User: The target is NrdH-redoxin from Bacillaceae: MDKEITLYGSDSCIYCSRAKEWLEKHQLEFIYKDISDETNMKEFDGYNVFGVPLAVIENKETNEVTMLNGFSPNKYEKEFL

The starting nanobody, numbered sequentially, is: QVQLVESGGGLVQAGGSLRLSCAASGFTFSSADAHWYRQAPGKEREWVAAISSSGGSTHYADSVKGRFTISRDNAKNTVYLQMNSLKPEDTAVYYCNVFWDAGGGLMKQYWGQGTQVTVSA

A model of the two together, with the target as the first chain:
């Protein structure tokens, strides 16, 4: 079953850009939410993580949620590949 | 190391104005987006306003639009919050916040110690 990926970040965040590029390179679809928007910032704050990028991964069949905070190619490979 | 120090808080009557300042040091402030948050007693901290690193883009919570203005002076490493038409509901500790590179692929949130704003009826 497909996982739904939501990436929280900002345009000024180099690691957020690297995460987006990594996902695109691996042909993974994702929803990007810029935290300059009030609604997106409130959602981001609710996760109580240390910073951006934040990848929130939902299994659409089981409703299990996994989070990756910060961009690391190794962590992304383990989660998505 | 990232340091943020807020100032300019105080006691003011409803309808009045205050200007808060946040002095930044220990990082390249001109490359960081900056934010203001506030926390009233017994409530969760809430986002108030944001300004881009260049100052070219600003955003506000609906509760403060038209009354508050965020600005920055990168030469002075300072972000400001001009608060006009203050209401008792604006009473809170106000914090500035930046996201800055912590290594390990993370742009981490850093917080100041806060400055108290009290708005009397």
């Amino acid at each position: 079953m497909d996982k739904e990926i939501t990436l929280y970040g900002s345009d000024s965040c180099i690691y957020c850009s690297r995460a987006k590029e990594w996902l695109e390179k691996h042909q993974l679809e994702f929803i990007y939410k810029d935290i300059s928007d009030e609604t997106n910032m409130k959602e981001f704050d609710g996760y109580n993580v240390f910073g951006v990028p934040l990848a929130v991964i939902e299994n659409k069949e089981t409703n299990e949620v996994t989070m990756l905070n910060g961009f690391s190619p190794n962590k992304y490979e383990k989660e998505f590949l | 190391q990232v340091q943020l120090v807020e100032s300019g808080g105080g006691l003011v009557q409803a309808g009045g104005s205050l200007r808060l300042s946040c002095a930044a040091s220990g990082f390249t402030f001109s490359s960081a987006d900056a934010h203001w948050y506030r926390q009233a007693p017994g409530k969760e901290r809430e986002w108030v306003a944001a300004i881009s690193s260049s100052g070219g883009s600003t955003h506000y919570a609906d509760s403060v639009k038209g009354r508050f203005t965020i600005s920055r002076d990168n030469a002075k490493n300072t972000v400001y919050l001009q608060m006009n038409s203050l209401k008792p509901e604006d009473t809170a500790v106000y914090y500035c916040n930046v996201f800055w590179d912590a290594g390990g692929g993370l742009m981490k949130q850093y917080w100041g110690q806060g400055t108290q704003v009290t708005v009397s009826a």

Advisor: Every structure and binding outcome discussed here is computed rather than measured.

User: Does the G103Y variant outperform the starting nanobody at binding?

Advisor: No, it is predicted to underperform. G103 in CDR3 only grazes target Y15, and the tyrosine finds no steady partner, although binder L106 gains contact with target V52. The loop may need glycine's flexibility here.

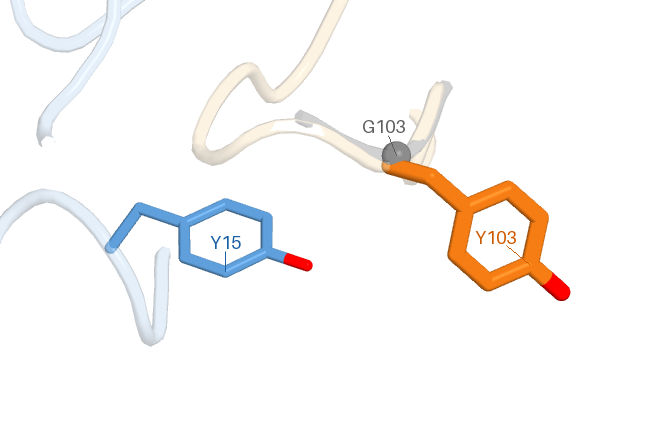
G103Y beside target Y15, with the old side chain gray, the new one orange and target residues blue. Here and below, any dashes link polar atoms that lie close in one sampled model; the text goes by what most predictions agree on, which may be fewer bonds.

User: Rate K108E as positive, negative or null for affinity.

Advisor: Null, by prediction. In CDR3, K108 brushes target F50 and G51, while glutamate rests against F50. Reversing the charge brings no evident benefit, so the starting design stays.

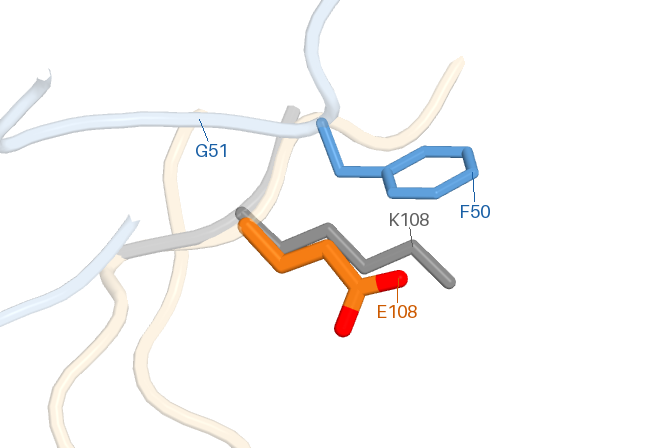
K108E with target F50 and G51.

User: D101S: good idea or bad idea for binding?

Advisor: Bad idea; predicted binding drops. D101 in CDR3 both hydrogen-bonds to target Y15 and packs against it. Serine keeps only the bond, suggesting that the packing matters. Target M41 also trades contact with binder H35 for binder F99.

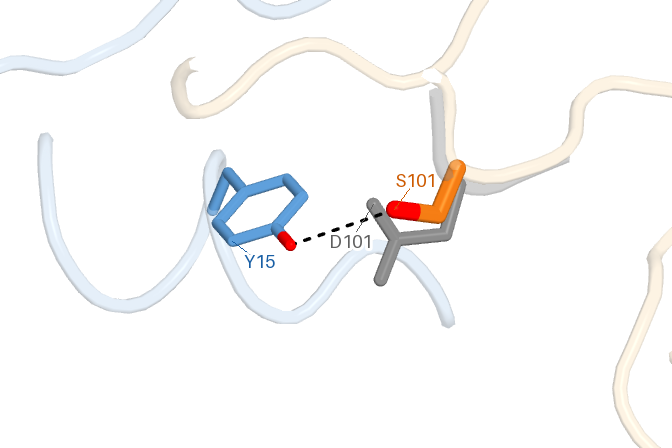
D101S with target Y15.

User: How does S31T with Q109M look for binding?

Advisor: Very poor; modelled binding deteriorates sharply. Beforehand, S31 in CDR1 has no steady contact, and Q109 in CDR3 forms a backbone hydrogen bond with target F50. The variant cannot be placed reliably on the target, so contacts cannot explain the loss.

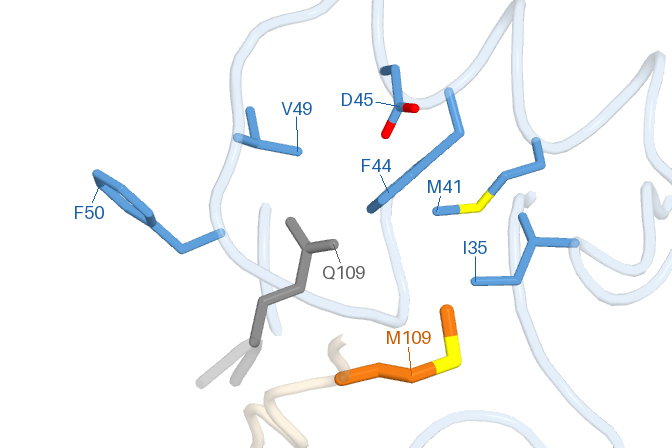
Q109M with target I35, M41, F44, D45, V49 and F50.

User: Is the version with D33N and Q109R a better binder than the starting design?

Advisor: Yes, it is predicted to bind better and becomes the best design so far. R109 keeps the backbone bond to target F50 and adds a salt bridge to the negatively charged target D45. In CDR1, N33 retains aspartate's hydrogen bond to target S12 and adds one to S10. Binder Y37 loses its packing on target M41. Either edit could account for the gain.

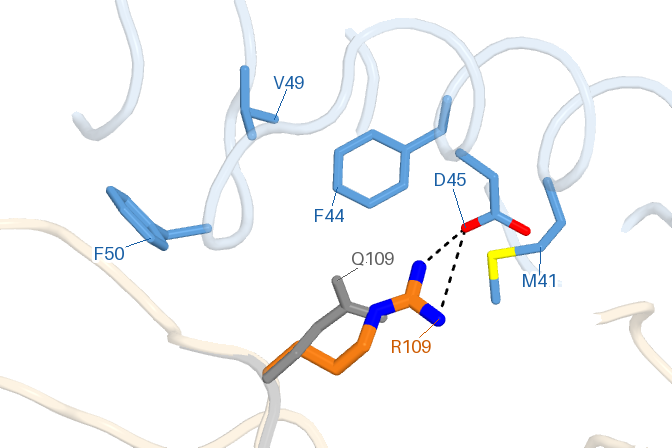
Q109R with target M41, F44, D45, V49 and F50.

User: Does adding F99M and G105V outperform the best design so far?

Advisor: No, it is expected to underperform badly. F99 in CDR3 lies against target I35, F44, G51 and V52, and methionine loses G51. V105 preserves glycine's backbone bond to target F71, but binder N33 loses target S10 and binder L106 loses target G51. The largely hydrophobic patch may prefer a ring, or valine may strain the loop.

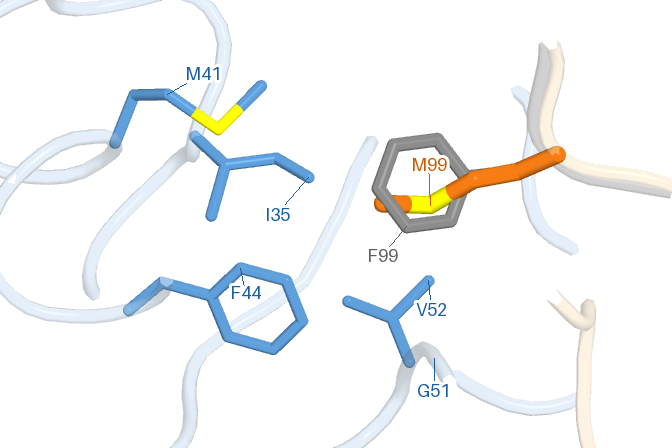
F99M with target I35, M41, F44, G51 and V52.

User: Rate S31D with G105S as positive, negative or null for affinity.

Advisor: Negative, according to the prediction. Binder residue 31 only skims target S12 either way. S105 keeps the backbone bond to target F71 and adds packing on G70 and F71, while the backbone of binder G104 bonds to target Y15. These added contacts do not explain the decline.

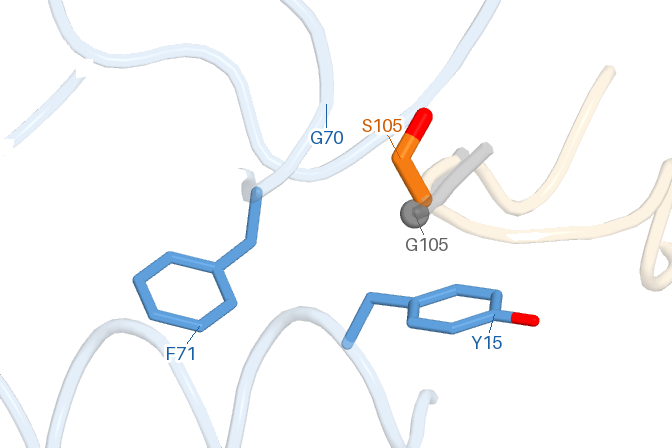
G105S with target Y15, G70 and F71.

User: D101H plus G105L: good idea or bad idea?

Advisor: Bad idea; computed binding drops steeply. H101 retains both the hydrogen bond and the packing with target Y15. L105 keeps its backbone bond and adds packing on target Y15 and F71. The cost may lie beyond contacts, in losing aspartate's charge or glycine's backbone freedom.

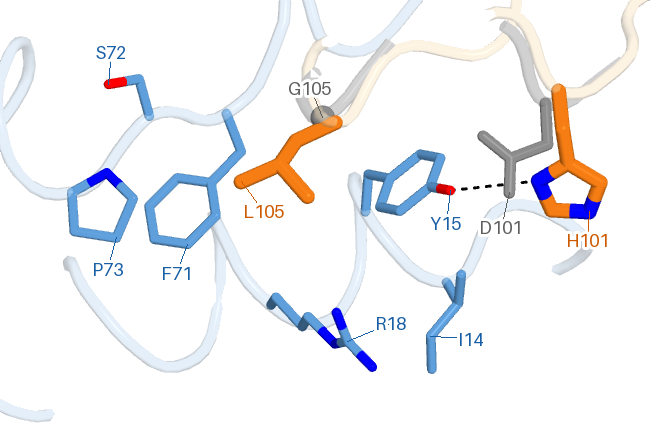
G105L and D101H with target I14, Y15, R18, F71, S72 and P73.

User: How does N33D look for binding?

Advisor: Promising: predicted binding improves, making this the best design so far. The restored aspartate bonds to target S12 but gives up S10, so hydrogen bonds alone do not explain the gain. Only Q109R now differs from the start, which credits the earlier improvement to arginine, plausibly through its salt bridge.

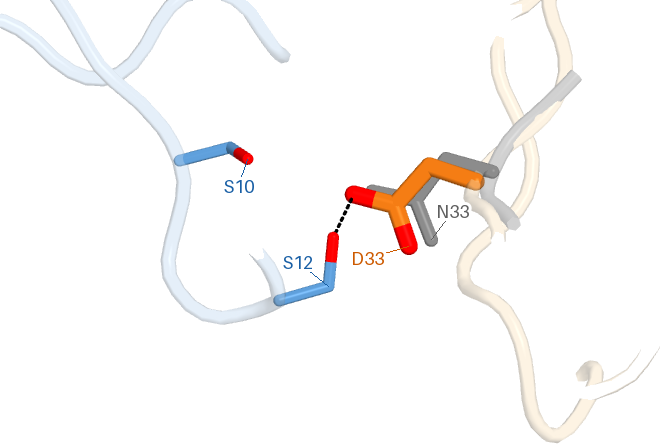
N33D with target S10 and S12.

User: Is the S31D version a better binder than the best design so far?

Advisor: No, they are predicted to be on par, and S31 stays. Either side chain makes only glancing contact with target S12. This points to G105S as the liability in the earlier pair, although that variant also carries N33.

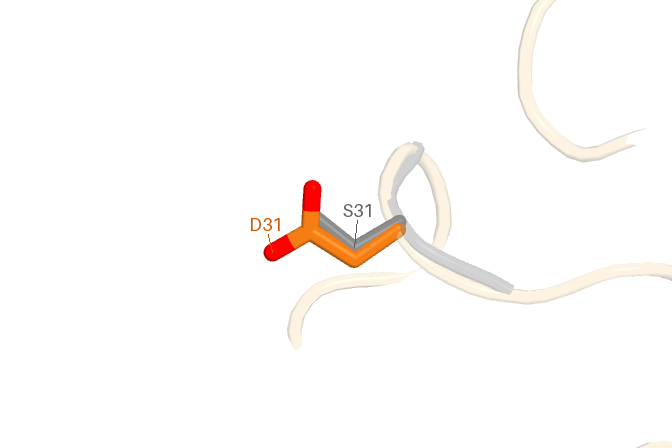
S31D, with no target residue close enough to be drawn.

User: Does the variant with M107I and R109H outperform the best design so far?

Advisor: No, its computed binding is far weaker. M107 in CDR3 nestles against target C13 and Y15 and pairs backbones with V52, while binder R109 bridges to target D45. No dependable bound arrangement emerges for the variant. Branched isoleucine may fit poorly, and the shorter, mostly neutral histidine is unlikely to replace arginine's salt bridge.

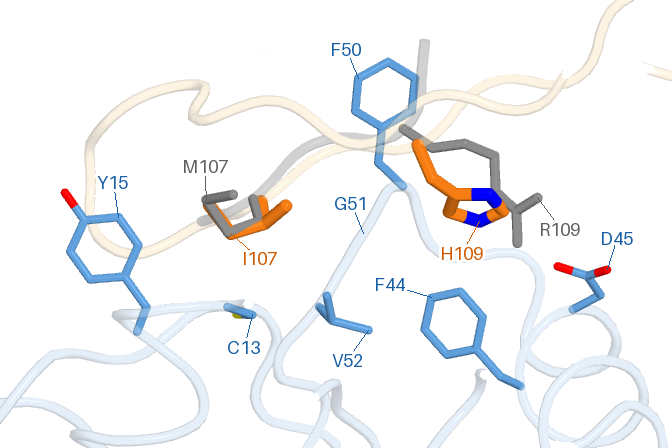
M107I and R109H with target C13, Y15, F44, D45, F50, G51 and V52.

User: Rate D101T with R109L as positive, negative or null for affinity.

Advisor: Strongly negative, as modelled. The edits replace the binder's charged partners for target Y15 and D45, and leucine cannot form a salt bridge. That may contribute, but the variant's placement is too uncertain to show which contacts survive.

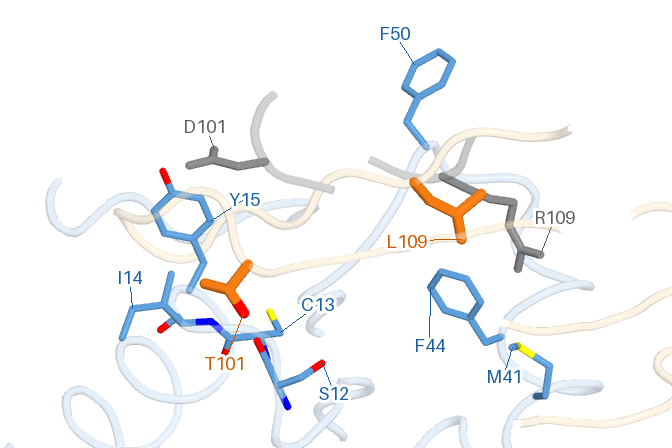
R109L and D101T, laid onto the earlier design's pose, with target S12, C13, I14, Y15, M41, F44 and F50.

User: H35I plus L106F: good idea or bad idea?

Advisor: Bad idea; expected affinity falls a long way. In CDR1, I35 touches target M41 just as histidine does. In CDR3, L106 spans target G51, N69 and G70, whereas phenylalanine reaches only G70. Framework H59 and D62 also lose their respective contacts with target S36 and E38. The ring may be too bulky, though the two edits' effects cannot be separated.

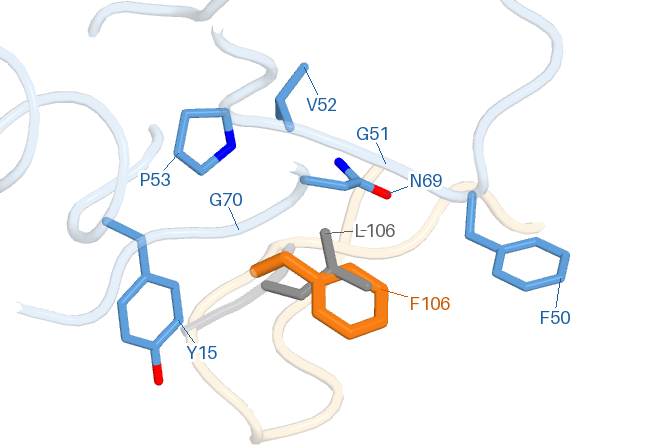
L106F with target Y15, F50, G51, V52, P53, N69 and G70.

User: How does L106A look for binding?

Advisor: Poor; predicted binding deteriorates. Alanine touches target F50 but gives up leucine's contacts with G51, N69 and G70. Its methyl group is probably too short to cover the surface around those target glycines.

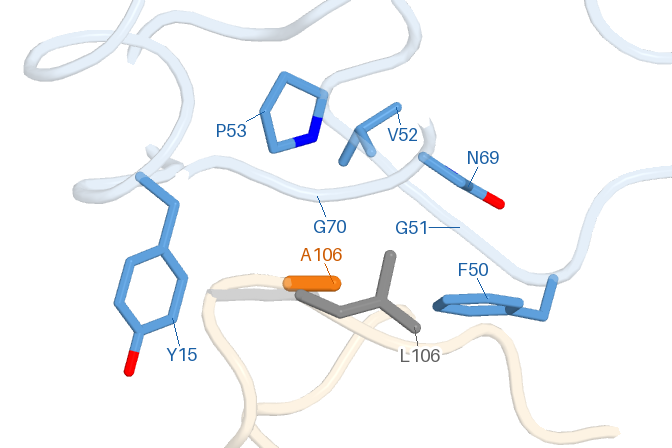
L106A with target Y15, F50, G51, V52, P53, N69 and G70.

User: Is the D33W version a better binder than the best design so far?

Advisor: No, it is modelled as a much poorer binder. Tryptophan exchanges the hydrogen bond to target S12 for packing on S10 and I35, and binder K108 settles against target F50. This serine-bearing target loop seems to suit a small, charged hydrogen-bond acceptor better than a large ring.

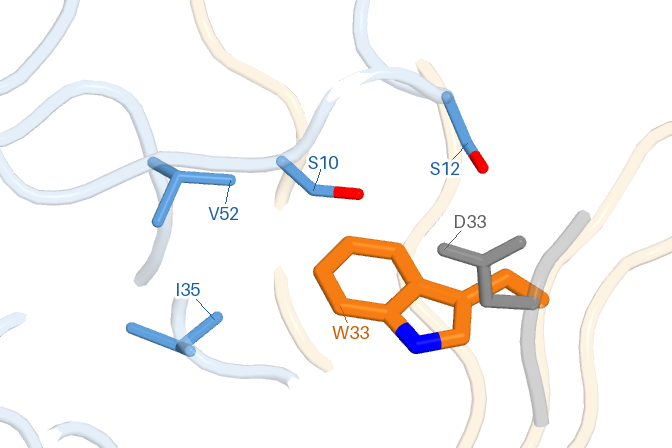
D33W with target S10, S12, I35 and V52.

User: Does the variant with K108L and R109A outperform the best design so far?

Advisor: No, it is predicted to fall far short. L108 lies more fully against target F50 than lysine does, and A109 keeps the backbone bond there, but the salt bridge to target D45 disappears. Framework Y37 also loses its hold on target D45, and binder H35 leaves target M41. Since position 108 tolerates glutamate, losing arginine is the likelier cause, though it is not isolated here.

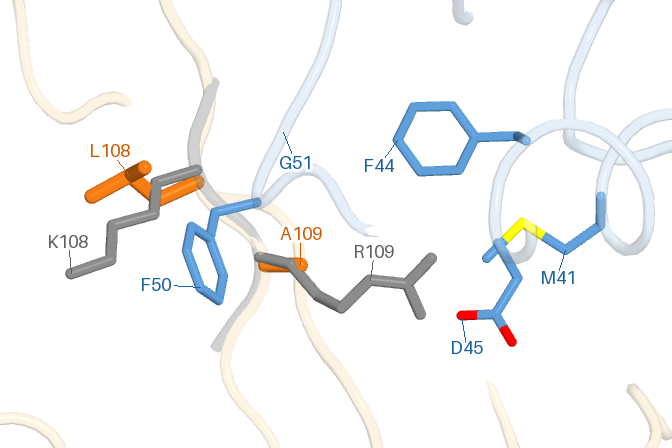
R109A and K108L with target M41, F44, D45, F50 and G51.

User: Rate S31D with G105A as positive, negative or null for affinity.

Advisor: Negative, by prediction. Binder residue 31 loses its faint contact with target S12. A105 keeps the backbone bond to target F71 and adds packing on Y15 and F71. Because S31D alone is neutral, alanine is the likely liability, perhaps because the loop needs a shape that glycine adopts more easily.

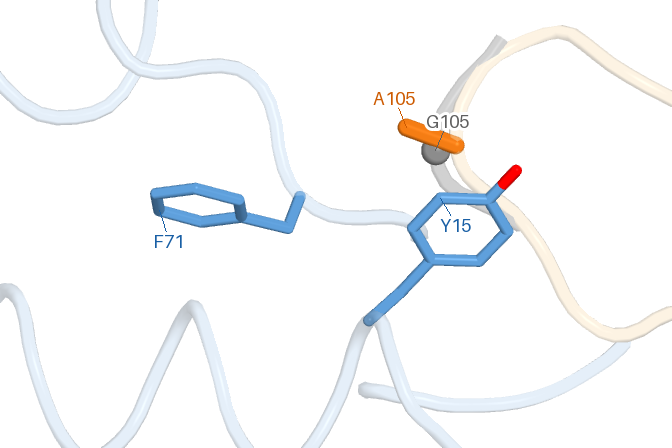
G105A with target Y15 and F71.

User: Which design is best overall?

Advisor: The starting nanobody with Q109R alone has the best predicted binding, and its interface is modelled with confidence: QVQLVESGGGLVQAGGSLRLSCAASGFTFSSADAHWYRQAPGKEREWVAAISSSGGSTHYADSVKGRFTISRDNAKNTVYLQMNSLKPEDTAVYYCNVFWDAGGGLMKRYWGQGTQVTVSA

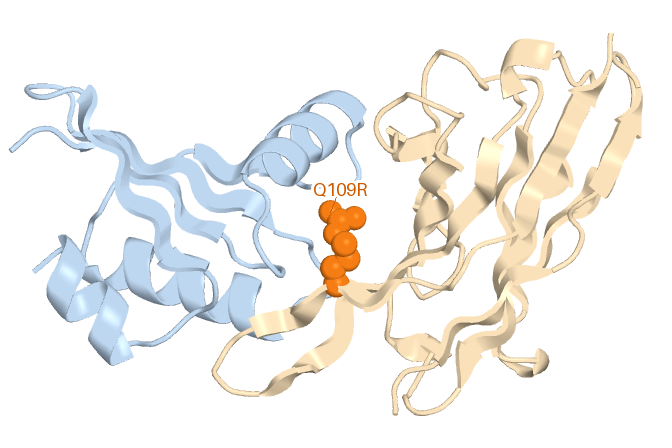
The whole final complex, with the target pale blue, the binder pale orange and the Q109R side chain as orange spheres.

User: What does this target want from a binder?

Advisor: The predictions favor a CDR3 whose backbone at 105, 107 and 109 hydrogen-bonds to target F71, V52 and F50, with a long, positive arginine at 109 reaching target D45. They also favor aspartates at 33 and 101, facing target S12 and Y15, and a medium-sized hydrophobic leucine at 106.

Binder F99 covers the hydrophobic patch around target I35, F44 and V52, and binder M107 covers target C13 and Y15, though neither is edited alone. Binder H35, Y37 and W47 surround target M41.

Binder positions 31 and 108 accept an acidic residue without predicted gain. The predictions argue against replacing the glycines at 103 and 105, shrinking 106 or putting a bulky ring at 33, even when the change adds contacts.